A nanobody against an Actinomycetaceae single-stranded DNA-binding protein

The target, a single-stranded DNA-binding protein from Actinomycetaceae, had the sequence: MSANMTVTLRGRIGTDVKEIRTATGRTTTRFRLATPRWRINDRGEFDEQEPQWYTIRAWDKLAHNMSTSFAKGHPIVLTGRPSVNAWKDAAGEVKSELVIVAHSAGHDLNYGWSHFDRPKESRPEGEAERDDGGTGNLQIRTSRDDGGDAVTADAPAPQMVTAAV

The starting nanobody had the sequence: QVQLVETGGGLVQAGGSLRLSCVASGGFSSVILVGWFRQAPGKERDFVAGINLDDDGLYYQDSVKGRFTISRDNAKNTVYLQMNSLKPEDTAVYYCKALVPVPGDYDKREDVWGRGTLVTVSS

A model of the two together, with the target as the first chain:
């Protein structure tokens, strides 16, 4: 691999953001992002063009959090890596698609505000809720690997909730 | 509120060079397009050069191609116009213009102009 390329995109979500599980059990989402395009025409005028569309892919915990946080029409900013997927269609022709595999994303706060919630850990059914000490989300469960159990950022330090660093 | 300030104008002999600077208050992080325009006495304001800050697309009027170069320095929040091989017909007030989003409305944009800087090219 000769280089790691990371791009930053800002745009408006143009399709639903749905969480999908793959045949191998991984969580993913795929949606279309419209980025504004502007050019200067031959008369020196600032002209809006048709938007540039990008296909955005996310995996695992990020995919779940996107599906919970984002909706069609939302302005967002993301960072990700371009990837070209190629395949042959039923007629044997080679097809390809540029996909941006997201590393991180959030709402574009130039256009609104948002609320942040910590993911909550699963609890045994029937356990009383005695406090809201903010135990980590998805991950106290031993199978948090799908939710980023690498709680290197939010380990279960005390037996109660701690804010992850 | 983005405000633009041009600097770098002055008097120069034909064949000389000047570099104009356009500085944006608050930086260019939300700015989409920046253009340089000029207005000679008695004439309408004409496009000179422009840059799309999202994709680095460059635009030049034919009369300045090969002589003028537009560029940016993100660390200094500045867009430059390097003017080489200046001719007396380049004499004008040079203006910086930026296309910016309207706060709170993703679909709206507005133009912002600087006050201009005078360039005089003597023969």
């Amino acid at each position: 691999m000769s280089a790691n390329m990371t791009v930053t995109l800002r745009g408006r979500i143009g399709t639903d953001v749905k969480e999908i599980r793959t045949a191998t059990g991984r969580t993913t989402t795929r949606f279309r992002l419209a980025t504004p395009r502007w050019r200067i025409n031959d008369r020196g005028e600032f002209d809006e063009q048709e938007p540039q569309w990008y296909t955005i892919r996310a995996w695992d915990k990020l995919a779940h959090n996107m599906s919970t946080s984002f909706a069609k029409g939302h302005p967002i900013v993301l960072t990700g890596r371009p990837s070209v997927n190629a395949w042959k269609d039923a007629a044997g022709e080679v097809k390809s698609e540029l996909v941006i595999v997201a590393h991180s994303a959030g709402h574009d706060l130039n256009y609104g505000w948002s609320h942040f919630d910590r993911p909550k850990e699963s609890r045994p059914e029937g356990e009383a809720e005695r406090d809201d000490g903010g135990t980590g989300n998805l991950q106290i469960r031993t199978s948090r690997d799908d939710g980023g159990d690498a709680v290197t950022a939010d380990a279960p330090a005390p037996q109660m909730v701690t804010a992850a660093v | 509120q983005v405000q633009l300030v041009e600097t770098g104008g002055g008097l120069v002999q034909a064949g000389g060079s000047l570099r104009l600077s356009c500085v944006a208050s608050g930086g260019f992080s939300s700015v989409i397009l920046v253009g340089w325009f000029r207005q000679a006495p008695g004439k309408e304001r004409d496009f000179v050069a422009g840059i799309n800050l999202d994709d680095d697309g460059l635009y030049y009027q034919d009369s300045v191609k090969g002589r003028f170069t537009i560029s940016r320095d993100n660390a200094k929040n500045t867009v430059y116009l390097q003017m080489n091989s200046l001719k007396p017909e380049d004499t004008a007030v040079y203006y910086c213009k930026a296309l910016v989003p309207v706060p709170g409305d993703y679909d709206k944009r507005e133009d912002v102009w600087g006050r201009g800087t005078l360039v005089t090219v003597s023969s």

Residues were numbered sequentially along each chain, not by an antibody scheme. All structures and effects on binding came from computation, and none was measured.

The site comprised a strand patch around target W38, I40 and F46, and a second region around target R12, P75, N110 and Y111. At the first, binder L33 lay against all three hydrophobic side chains, accompanied by I32, F37, F47, Y59, K97, L99 and R109, while binder N52 hydrogen-bonded to the backbone of target W38. At the second, CDR3 supplied the ring of Y106, a salt bridge from D107 to target R12, and a backbone hydrogen bond from G104 to target N110. Each mutant was made from and compared with the baseline, the best nanobody up to that point.

(1) The mutant carrying Y59->F, L99->I, Y106->L and D111->Y was predicted to bind far more weakly, and the baseline stood. In CDR3, L106 still reached target R12 and Y111 but not G11, P36 or P75, while I99 and binder Y111 contacted the target much as their predecessors had. In CDR2, F59 exchanged target R39 for W38. The nanobody shifted, gaining contacts that included a salt bridge from D54 to target R10, but losing the N52 hydrogen bond and the packing of L33 and K97 against target I40 and F46, respectively. Disturbance of the strand patch may have mattered, although no single mutation could be blamed.

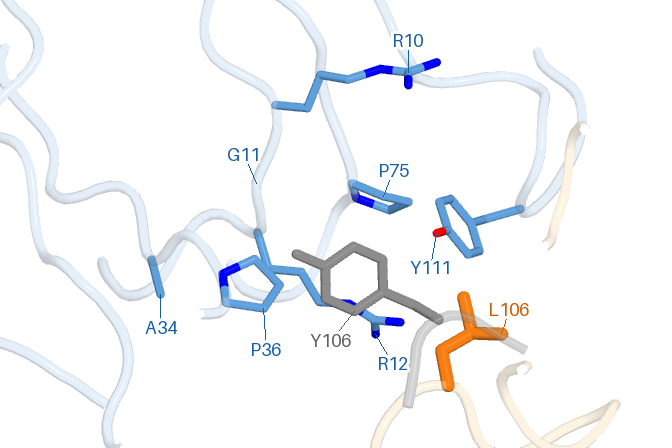
Y106->L near target R12, P75 and Y111, with the old side chain in gray, the new one in orange and target residues in blue. Dashes in these pictures mark polar contacts in a single prediction; the description keeps to bonds found in a majority of the models.

(2) Together, L33->N and G104->D were predicted to be strongly deleterious and were discarded. The mutant could not be placed reliably on the target, so its contacts were unknown. Asparagine put a polar amide where the CDR1 leucine had covered target W38, I40 and F46, and aspartate may have restricted the CDR3 backbone that bonded to target N110.

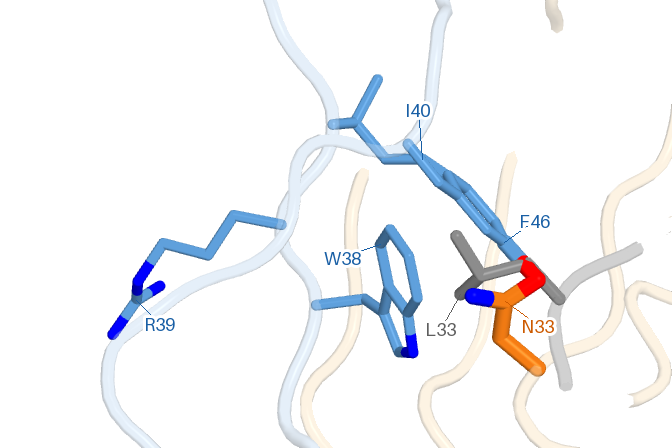
L33->N beside target W38, I40 and F46.

(3) With I32->T, L99->F, G104->T and D107->E, the nanobody was predicted to bind much more weakly, leaving the baseline in place. No dependable complex emerged. Binder I32 and L99 had both rested on target W38, where threonine would offer less nonpolar surface and phenylalanine would need more room. The other mutations altered the partners of target N110 and R12, so either region could have suffered.

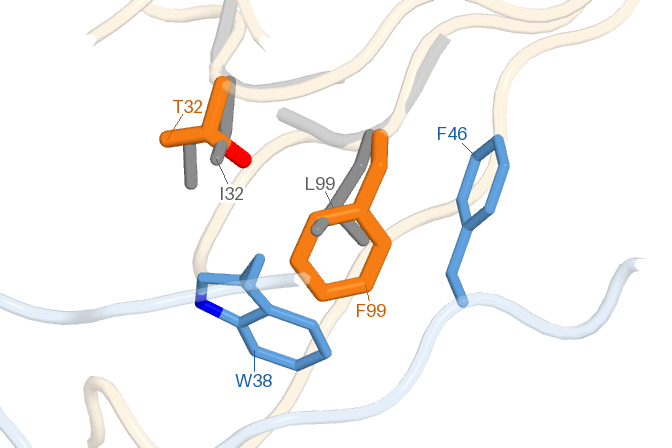
L99->F and I32->T overlaid on the baseline pose, with target W38 and F46.

(4) The combination of I32->T, L99->D, G104->Y and Y106->E was predicted to be highly deleterious and was dropped. Its binding geometry was unresolved. Carboxylates replaced binder side chains that had lain against target W38 and F46 (position 99) and P75 and Y111 (position 106). Burying charge is costly, which offered one possible explanation, as did the bulk added at binder position 104.

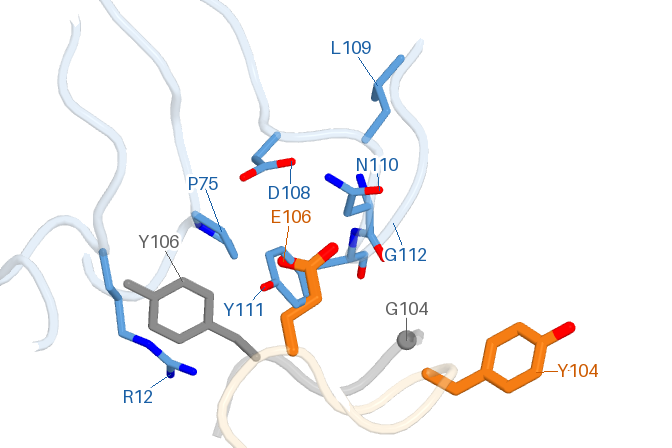
Y106->E and G104->Y overlaid on the baseline pose, with target R12, P75, N110 and Y111.

(5) A mutant bearing L33->D, G50->M, K97->E and L99->R was predicted to bind far more weakly and was not retained. It had no well-defined placement. Binder L33, K97 and L99 had all touched target F46, so introducing or reversing charges around that ring plausibly disrupted its packing. Methionine also added bulk in CDR2, where G50 had grazed target I40.

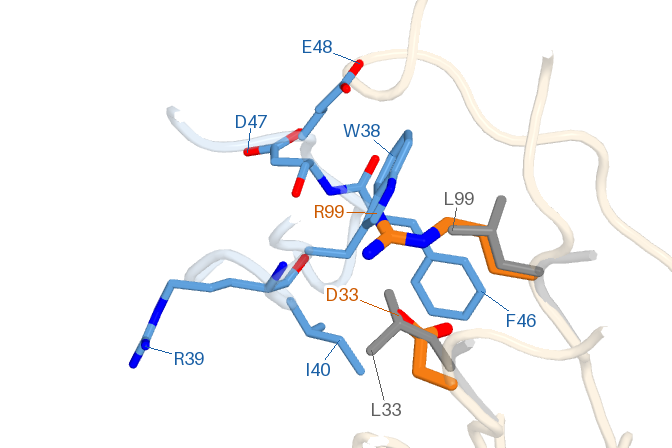
L33->D and L99->R overlaid on the baseline pose, with target W38, I40 and F46.

(6) The mutations S30->E, L33->I, N52->H and Y106->G were jointly predicted to be strongly deleterious and were set aside. Without a trustworthy model, the cause remained open. Isoleucine preserved hydrophobicity at binder position 33 but changed its branching, histidine may not have reproduced the hydrogen bond to target W38, and glycine may have loosened CDR3.

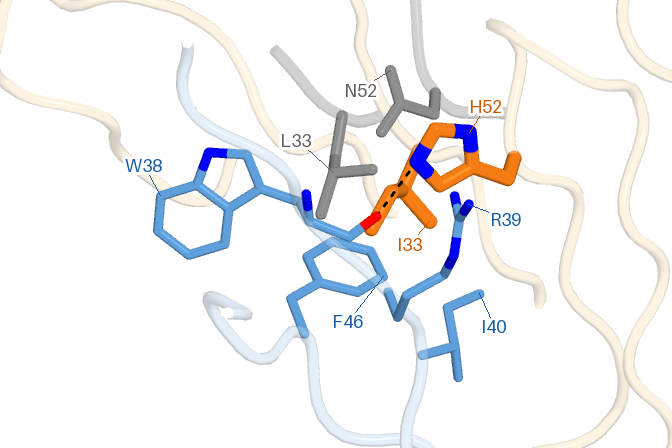
L33->I and N52->H near target W38, R39, I40 and F46.

(7) Introducing I32->L, G50->F, D105->Y and D107->E was predicted to weaken binding greatly, so the baseline was kept. The mutant's orientation was uncertain. A phenyl ring in place of the CDR2 glycine might have crowded target I40, and the longer glutamate might have met target R12 less well, but neither effect was isolated.

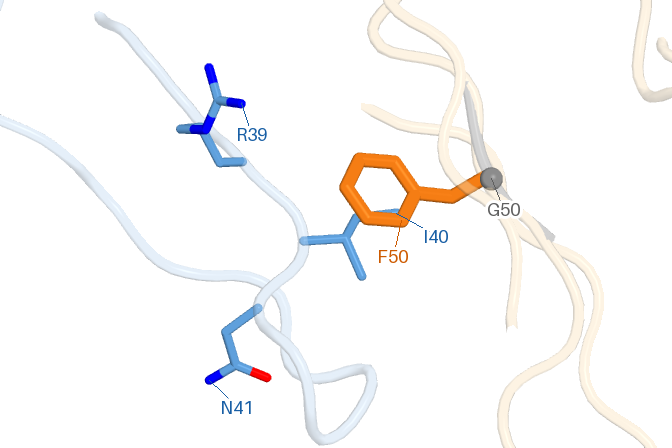
G50->F overlaid on the baseline pose, with target R39, I40 and N41.

(8) The pair S30->Q and K97->M was predicted to be severely deleterious and was rejected. No reliable pose was obtained. Binder S30 had only brushed target R10, while K97, at the base of CDR3, had lain against target F46. Methionine usually suits an aromatic neighbor, so these contacts did not readily explain the result.

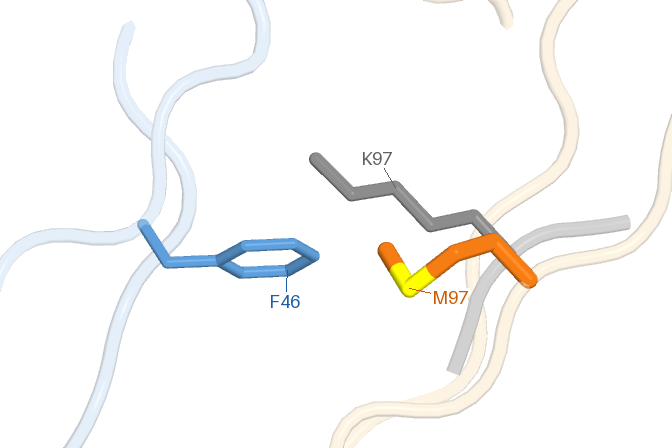
K97->M beside target F46.

(9) On its own, Y106->A was predicted to be roughly neutral, and the baseline was unchanged. Alanine retained contact with target Y111 but gave up G11, R12, P36 and P75. Target N110 lost its hydrogen bond to binder G104 and gained a contact with binder S30. Despite its broad footprint, the tyrosine ring apparently contributed little overall, making its removal alone an unlikely explanation for the earlier losses.

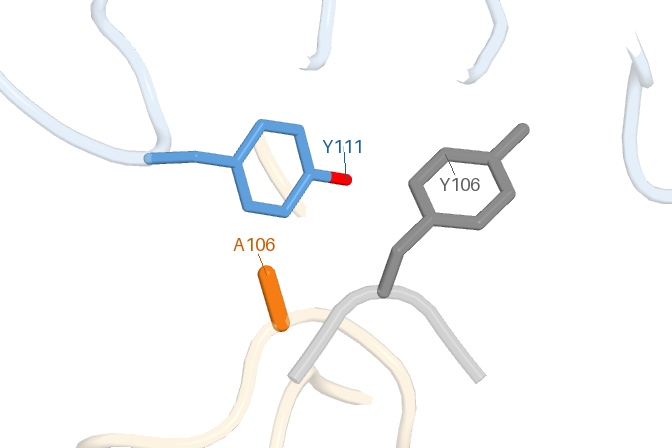
Y106->A beside target Y111, with the baseline nanobody overlaid on the mutant pose.

(10) The D105->E mutant was predicted to bind about as tightly as the baseline and was not adopted. This CDR3 aspartate had skimmed target Y111, and glutamate made no persistent contact. Binder D107 gained packing against target R12, while the G104 hydrogen bond again disappeared, suggesting that this bond was dispensable.

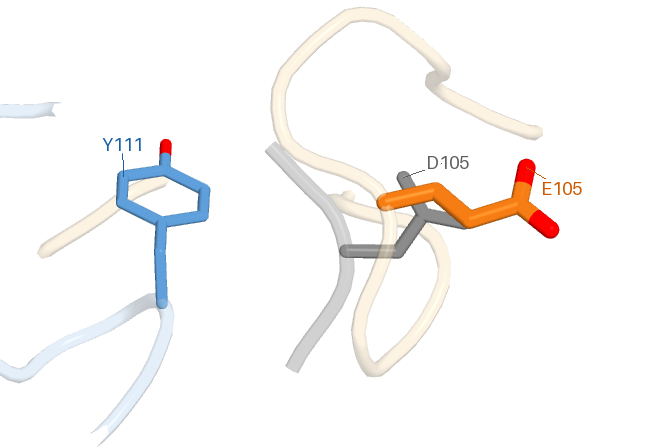
D105->E near target Y111.

(11) Combining S29->F with D111->S was predicted to be beneficial, and this mutant became the baseline. In CDR1, position 29 lost its backbone hydrogen bond to target R10 and found no stable replacement. In CDR3, S111 touched target F46 only marginally, as aspartate had, and P101 eased away from target Y111. The contacts did not account for the gain, although removing a charge beside target F46 may have helped.

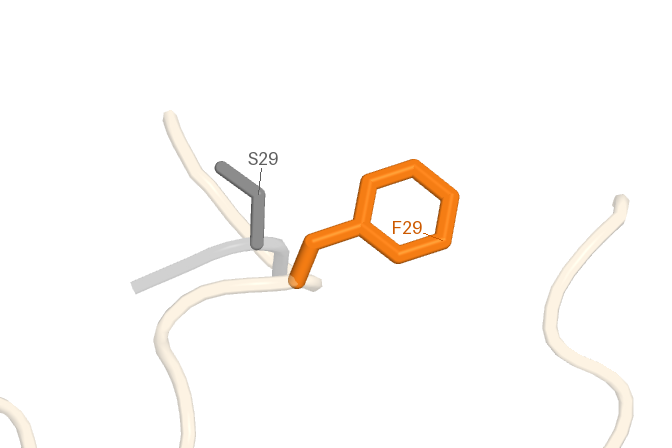
S29->F, with no target residue close enough to be drawn.

(12) With S30->R added, the nanobody was predicted to bind more tightly, and the mutation was carried forward. Neither serine nor arginine engaged the target consistently from this CDR1 position, but binder Q61 gained a hydrogen bond to the backbone of target D42. The benefit was presumably indirect, perhaps acting through loop conformation or overall charge.

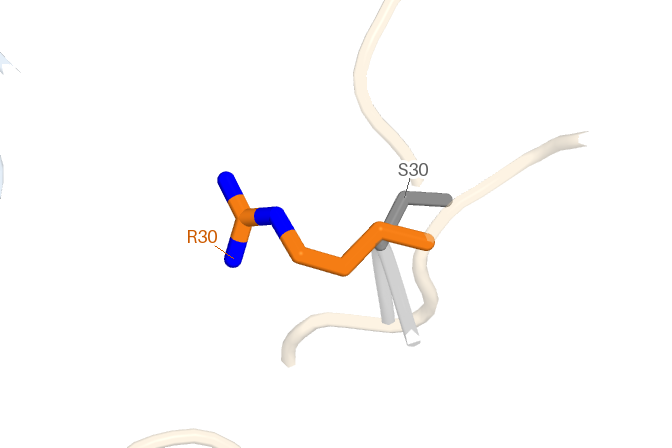
S30->R, with no target residue within drawing range.

(13) The set I32->F, L33->F, V102->A and G104->D was predicted to be strongly deleterious and went no further. The complex could not be modelled with confidence. Adjacent phenylalanines may have been too bulky where the aliphatic CDR1 residues had fitted against target W38. However, the mutant also trimmed binder V102, on the fringe of target Y111, and replaced the glycine facing target N110.

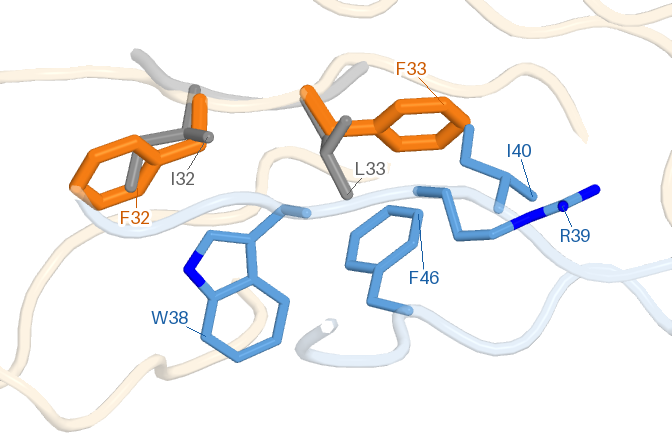
L33->F and I32->F overlaid on the baseline pose, with target W38, I40 and F46.

(14) The single mutant D107->T was predicted to bind far more weakly, so aspartate was retained. The salt bridge from CDR3 to target R12 vanished, and threonine made no lasting contact. Binder Q61 also lost its hydrogen bond, while P101 returned to target Y111. Because the mutation was made alone, it gave the clearest indication that target R12 needed an acidic partner.

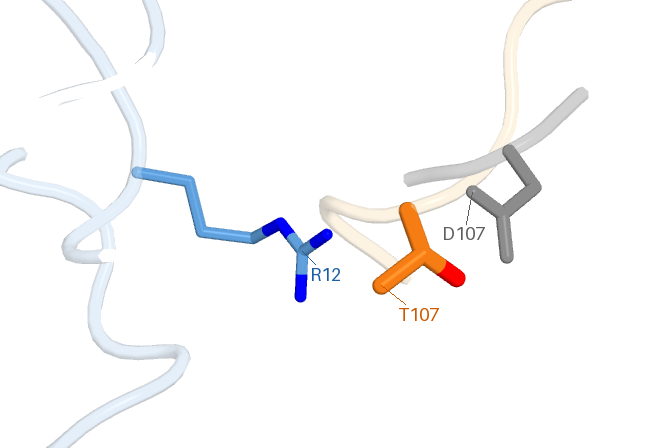
D107->T near target R12.

(15) The mutant combining F29->V, G35->S, G57->Q and P101->A was predicted to bind more tightly and became the baseline. In a shifted pose, V29 reached target N110. Where the CDR1 glycine had scarcely met target F46, S35 packed against it and hydrogen-bonded to the backbone of target G44. Binder Q57 made no stable contact, and A101 remained peripheral to target Y111. Framework F47 gained target R43, while the Q61 hydrogen bond was lost. The new CDR1 contacts were plausible contributors, though none was tested separately.

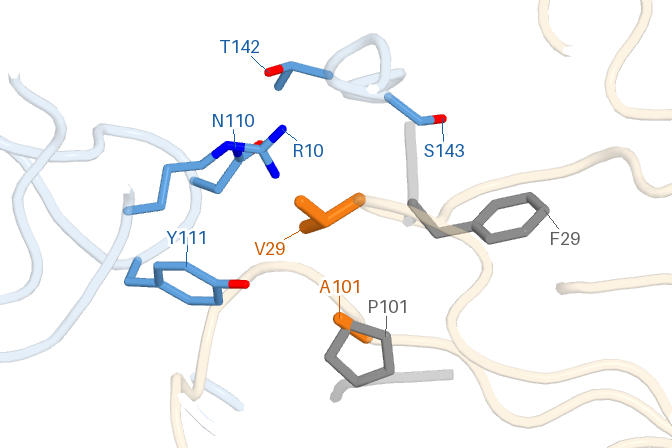
F29->V and P101->A near target R10, N110 and Y111, with the previous nanobody overlaid on the mutant pose.

This last mutant was the best design overall, with a confidently modelled interface, and was predicted to bind far more tightly than the starting nanobody. It carried S29->V, S30->R, G35->S, G57->Q, P101->A and D111->S, giving the sequence: QVQLVETGGGLVQAGGSLRLSCVASGGFVRVILVSWFRQAPGKERDFVAGINLDDDQLYYQDSVKGRFTISRDNAKNTVYLQMNSLKPEDTAVYYCKALVAVPGDYDKRESVWGRGTLVTVSS

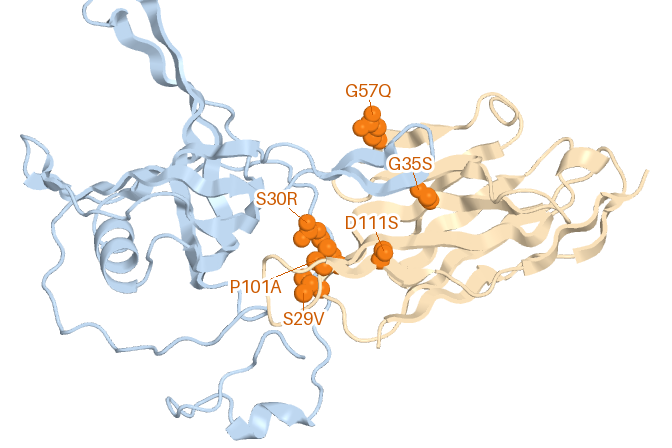
The final complex, with the target in pale blue, the nanobody in pale orange and side chains that differ from the start as orange spheres.

Taken together, the predictions favored an aspartate at binder position 107 opposite target R12, and a closely fitted, largely nonpolar surface over target W38, I40 and F46. That surface used aliphatic I32, L33 and L99, aromatic F47 and Y59, and the long side chains of K97 and R109. Binder S35, N52 and Y59 added hydrogen bonds to the target backbone. Arginine at binder position 30 was favored without a steady contact, whereas V29, S35 and S111 were supported only in combination. Binder positions 105 and 106 tolerated glutamate and alanine, respectively. The predictions argued most directly against removing the charge of D107. They also disfavored mutants that put polar, charged or aromatic residues at binder positions 32, 33 or 99, or that replaced G50, K97 or G104, although each of those changes was seen only alongside others.